Q: How does a nanobody grip a surface that mixes small alanines and serines with exposed tyrosines and scattered charges? The target is a STAS-like domain-containing protein from Lactococcus.

Target sequence: MIVELTFKKSLSALAGYSYGEDIYTQQVESKLSNMTVGDKIIIKIPGHIEYLASSFVQGFFSKLIEKIGFTGIEKYVDIESSNENITKENVISKLFEGTRN

Starting nanobody: EVQLVESGGGLVQPGGSLRLSCAASGRTLSTFNVGWFRQAPGQEREFVALIEKVDGRTDYSDSAKGRFTISRDNAKNTVYLQMNSLKPEDTGVYFCAAIEDENDGEQYWGQGTQVTVSS

A: It must cover greasy patches while supplying partners for the polar groups it buries. At the start, its framework lies against the target's S12, A13, E50 and Y51, CDR2 reaches target S55 and K94, and CDR3 runs from target K8 to Y19. Nothing here is measured: all structures and binding effects are model predictions. Numbering is sequential along each chain, not by an antibody scheme. Every substitution is in the nanobody, and each mutant is compared with the template, the best design so far.

Q: What does E102S in CDR3 do? The glutamate only grazes target S18.

A: It is predicted to improve binding and enters the template. The serine brushes target Y19, while binder D104 loses a backbone hydrogen bond to that tyrosine. These contacts do not explain the gain.

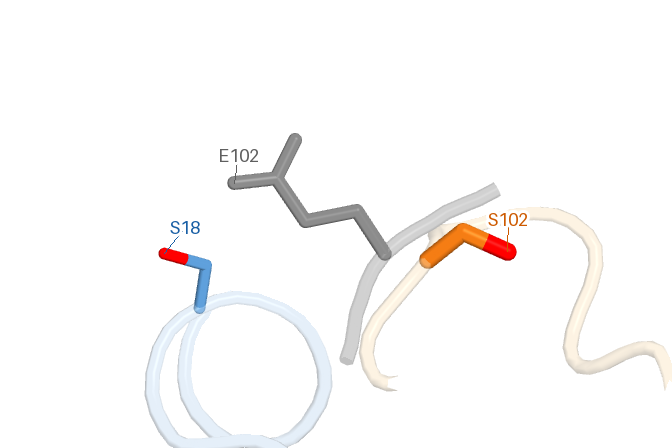
E102S beside target S18, with the old side chain gray, the new one orange and target residues blue. In every panel, a dashed line is a polar contact in that particular model; only those that persist from model to model count as bonds in the text.

Q: In CDR2, E52 hydrogen-bonds to target S55 and to the side chain and backbone of target S54. What about E52S?

A: Predicted affinity is far lower, and the nanobody cannot be placed reliably. Serine is probably too short to reach those partners.

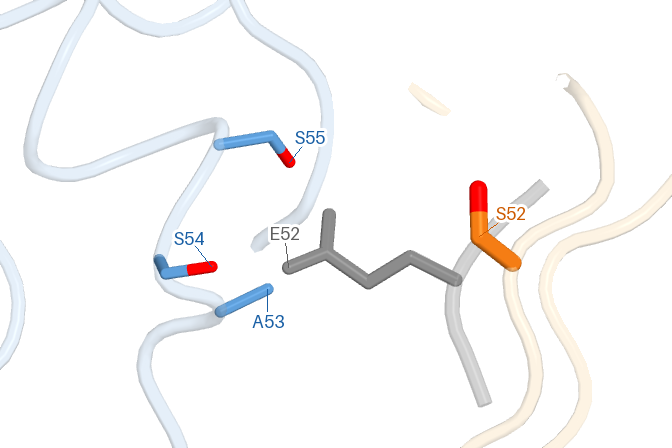
E52S with target A53, S54 and S55.

Q: Suppose E52R replaces that same glutamate, while L50F changes a CDR2 leucine resting on target Y51?

A: The pair ranks far worse, with no trustworthy binding geometry. Arginine cannot accept hydrogen bonds as glutamate does, and phenylalanine may crowd the tyrosine, but their effects cannot be separated.

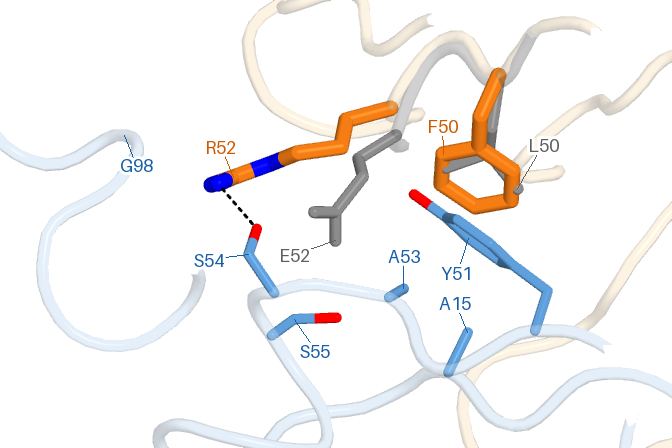
L50F and E52R near target Y51, S54 and S55.

Q: D101 in CDR3 sits against target G16. How does D101W fare?

A: It is a large predicted loss, and the complex becomes uncertain. Glycine lets a partner approach closely, so there may be no room for an indole.

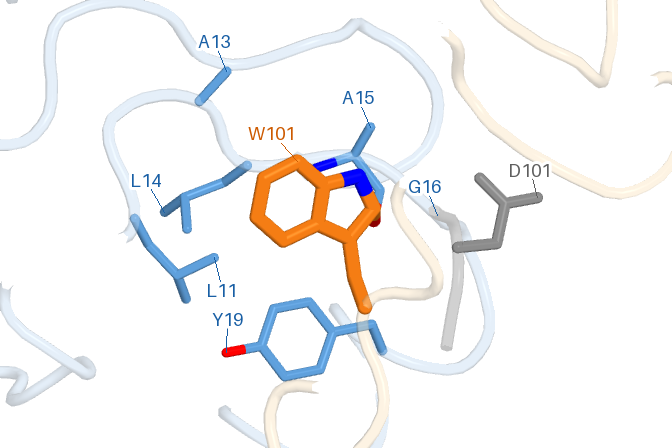
D101W among target A13, A15, G16 and Y19.

Q: And E52I, at the glutamate bonded to target S54 and S55?

A: It comes out far behind in the prediction, without a dependable pose. A hydrocarbon side chain offers those hydroxyls no hydrogen-bond partner, which likely matters.

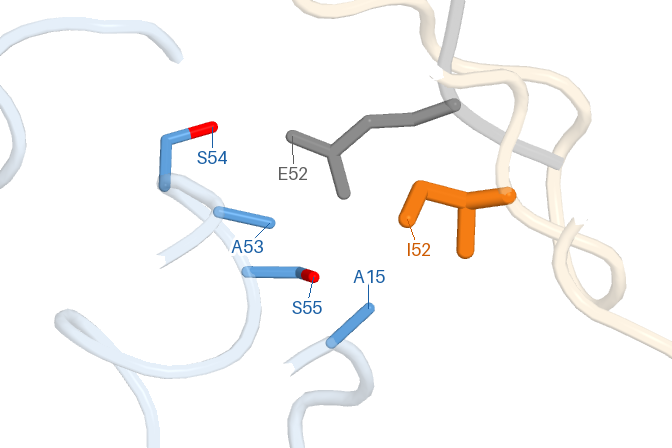
E52I near target S54 and S55.

Q: What about D101E with S102D? The aspartate meets target G16, and the serine skims target Y19.

A: Together they are predicted to impair binding greatly. Both new residues keep those contacts, but framework F37 leaves target Y51. A longer acid with another beside it may shift the loop, though the contacts say little.

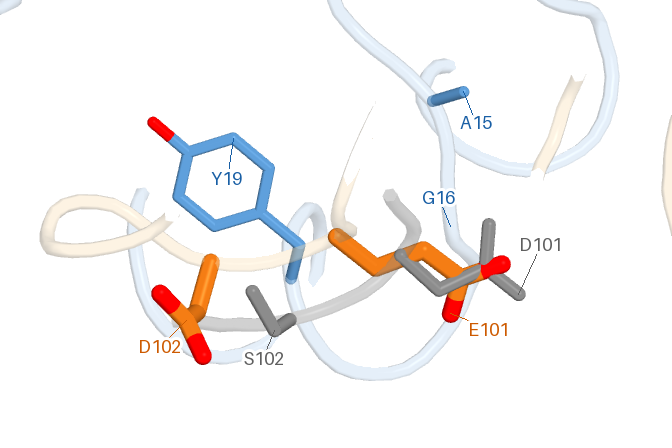
D101E and S102D with target A15, G16 and Y19.

Q: S102 lightly touches target Y19, and N103 grazes target Y19 and D22. What follows from S102Y with N103L?

A: Predicted affinity is higher, and both join the template. Y102 remains peripheral, while L103 nestles against the target's helical Y19, D22, I23 and Q26. Binder E106 gains a hydrogen bond to target S10, and framework contacts rearrange, though binder D59 loses its salt bridge to target K94. Covering the helix with leucine is a plausible reason, but neither substitution is isolated.

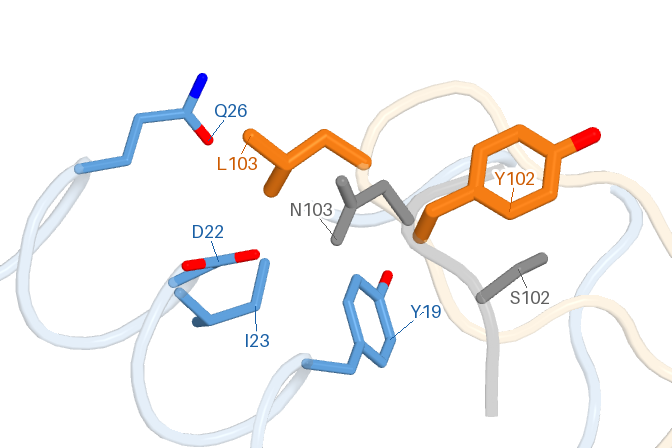
S102Y and N103L with target Y19, D22, I23 and Q26.

Q: D101 now only brushes target A15, G16 and Y19, and Y102 brushes that tyrosine too. What of D101G with Y102G?

A: The mutant ranks far worse, and its placement is unresolved. Two adjacent glycines may leave CDR3 too flexible to hold its shape.

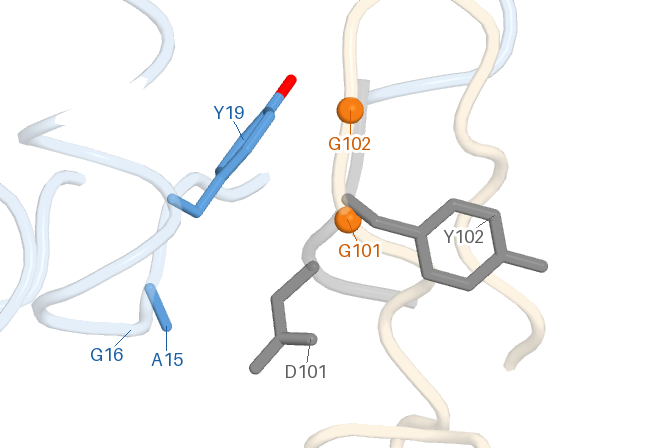
D101G and Y102G near target A15, G16 and Y19.

Q: Y102F alters that lightly touching ring, and E106D shortens an acid bonded to target K8 and S10. What happens?

A: Predicted binding is about the same, so the template stays. F102 still grazes target Y19, and D106 keeps both the salt bridge to target K8 and the hydrogen bond to S10. Either acid seems able to reach them.

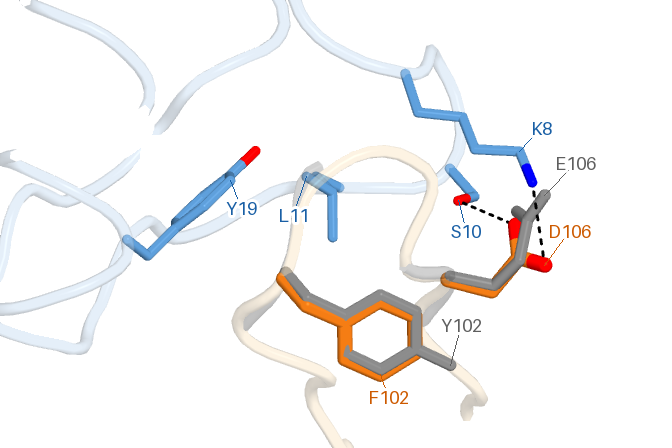
Y102F and E106D with target K8, S10 and Y19.

Q: D59 in CDR2 hydrogen-bonds to target Y51 and the S54 backbone, near the like charge of target E97. How does D59Y compare?

A: It comes out behind in the prediction. The nanobody adopts a different pose, with Y59 against target Y51 and N85 and hydrogen-bonded to target N90. The ring probably cannot fit the acid's polar network.

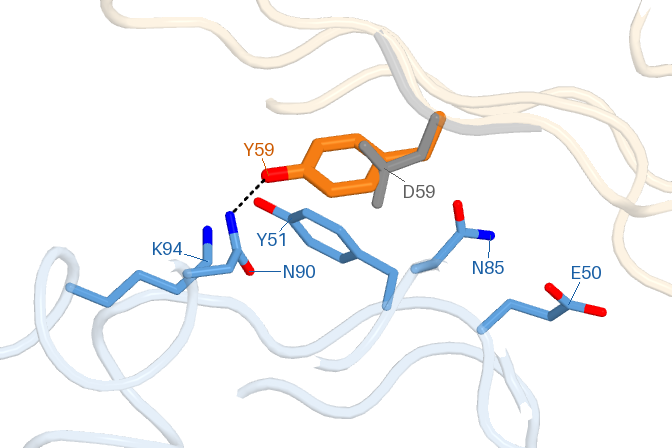
D59Y, with the old binder laid onto the new pose, near target Y51, N85 and N90.

Q: L103 lies on target Y19, D22, I23 and Q26. What does L103I do?

A: The prediction is essentially level, and leucine stays. Isoleucine covers the first three but misses target Q26, suggesting that this patch tolerates either branching pattern.

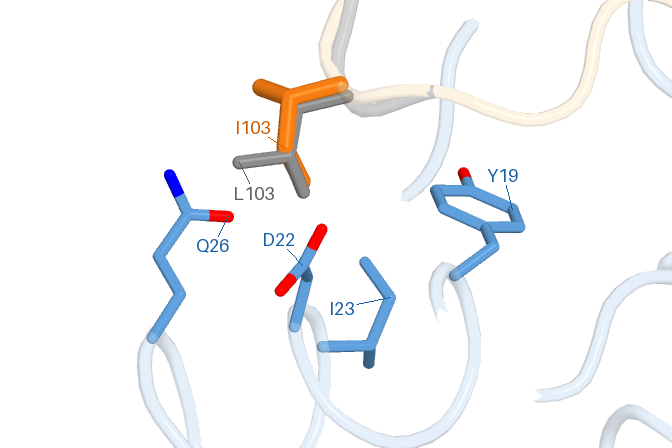
L103I against target Y19, D22, I23 and Q26.

Q: And L103D at that patch, together with D104A, where the aspartate just reaches target K8?

A: That is a large predicted loss. D103 only skims target Y19, A104 remains marginal, and binder E52 loses its bond to target S55. Trading hydrophobic cover for an acid near target D22 is a likely cause, although D104A may contribute.

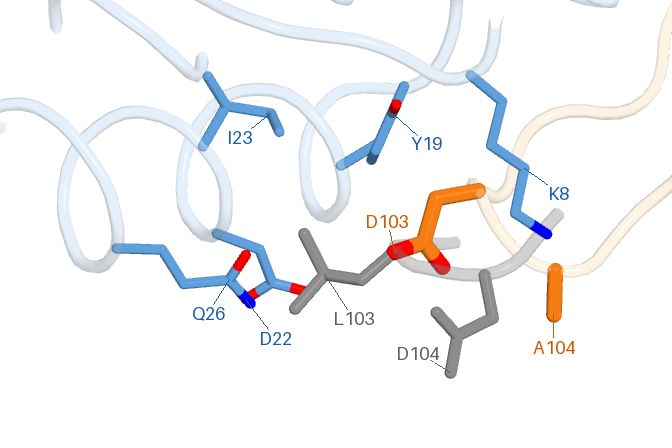
L103D and D104A with target K8, Y19, D22 and I23.

Q: In CDR2, R57 grazes target S54, S55, Q58, E97 and G98, while D59 bonds to target Y51 and S54. What about R57T with D59E?

A: The pair comes out ahead in the prediction and is carried forward. T57 makes no lasting contact. E59 keeps the aspartate's bonds, adds one to the side chain of target S54, rests on target A53 and restores the salt bridge to target K94. Its extra reach may help, despite target E97 nearby, but so might removing the arginine.

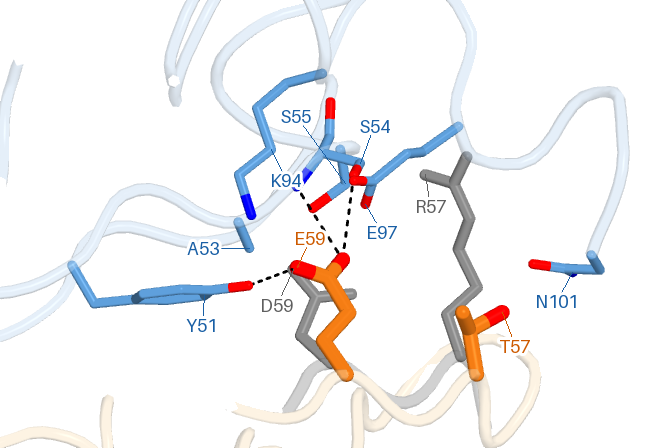
R57T and D59E near target Y51, A53, S54, K94 and E97.

Q: E52 now hydrogen-bonds to target S55. What is the effect of E52D?

A: Predicted affinity is lower. Aspartate keeps the charge but only grazes that serine. Together with the serine and isoleucine mutants, this suggests that the position needs both a carboxylate and glutamate's length.

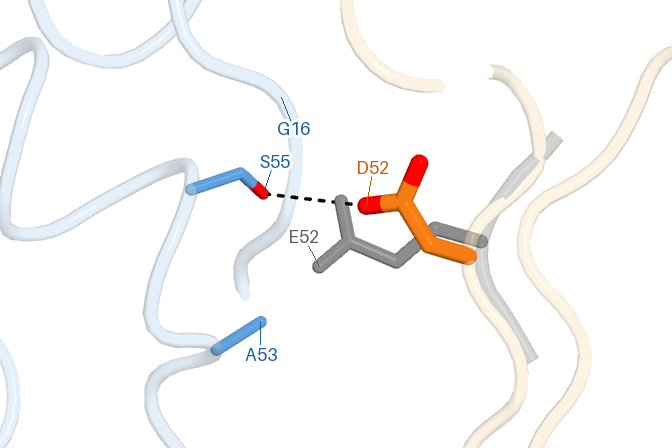
E52D with target G16, A53 and S55.

Q: Q107 in CDR3 lies along target L11 and S12, hydrogen-bonding to S12 and, through its own backbone, to target S10. What about Q107L?

A: It is predicted to impair binding severely, and no convincing pose emerges. Leucine is similar in size but lacks the amide, which probably fastens CDR3 to this target loop.

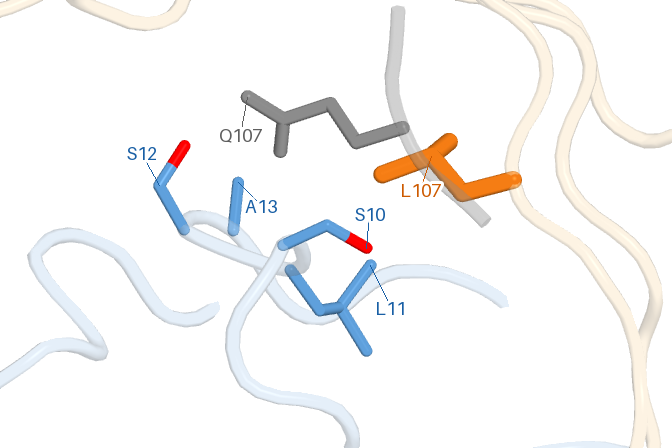
Q107L along target S10, L11, S12 and A13.

Q: D101 is again against target G16. How does D101S do?

A: It ranks far worse. Serine gains a hydrogen bond to the backbone of target A15, but binder N33 loses contact with that alanine, and binder Q107 loses its bond to target S10. Since larger and smaller replacements both fare badly, aspartate may set the loop's shape.

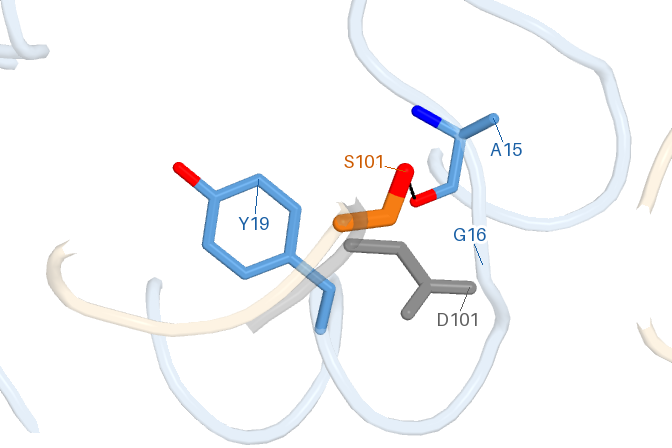
D101S near target A15, G16 and Y19.

Q: Neither K53 nor V54 in the nanobody's CDR2 contacts the target consistently. What do K53W and V54R do together?

A: They give a predicted gain and are kept. Neither new residue engages the target steadily, and framework F37 and R45 lose contacts with target S12. The contacts leave this unexplained; an effect on CDR2's shape is only a guess.

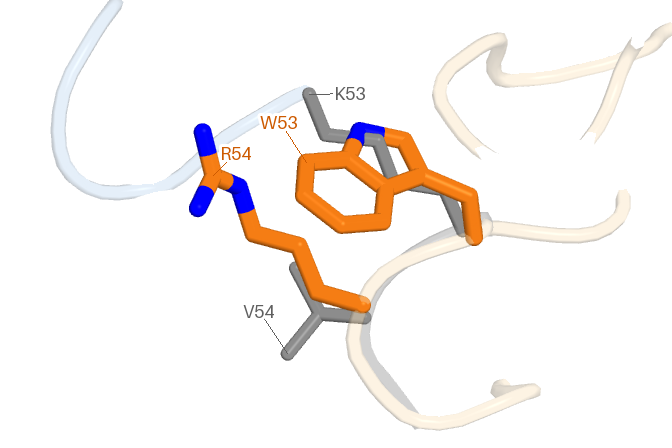
K53W and V54R, with no target residue close enough to be drawn.

Q: Which design is best overall?

A: That last mutant, carrying K53W, V54R, R57T, D59E, E102Y and N103L relative to the start. Its predicted affinity is far higher than the starting design's, and its interface is modelled with confidence.

Final nanobody: EVQLVESGGGLVQPGGSLRLSCAASGRTLSTFNVGWFRQAPGQEREFVALIEWRDGTTEYSDSAKGRFTISRDNAKNTVYLQMNSLKPEDTGVYFCAAIEDYLDGEQYWGQGTQVTVSS

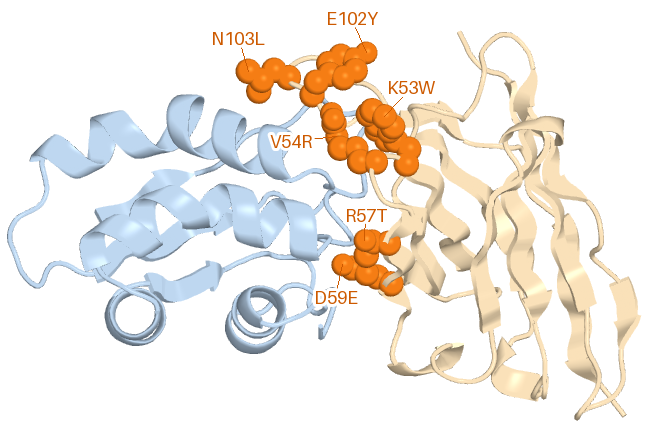
The final complex, with the target pale blue, the binder pale orange and side chains that differ from the start as orange spheres.

Q: So what does this target want from a binder?

A: The predictions favor well-placed polar groups alongside compact hydrophobic contacts. In CDR2, they favor glutamate at 52 for target S55, and glutamate at 59, introduced alongside T57, for target Y51, S54 and K94. In CDR3, they favor aspartate at 101, leucine or isoleucine at 103 for target Y19, D22 and I23, either acid at 106 for target K8 and S10, and glutamine at 107 for the target loop from S10 to A13. Binder N33, R45 and F47, never varied, complete the interface at target A15, E50 and Y51 respectively.

The predictions argue against replacing binder D101, shortening E52, putting hydrocarbons at 52 or 107, or placing tyrosine at 59. On the evidence of paired substitutions only, they also disfavor an acid at 103 and consecutive glycines at 101 and 102.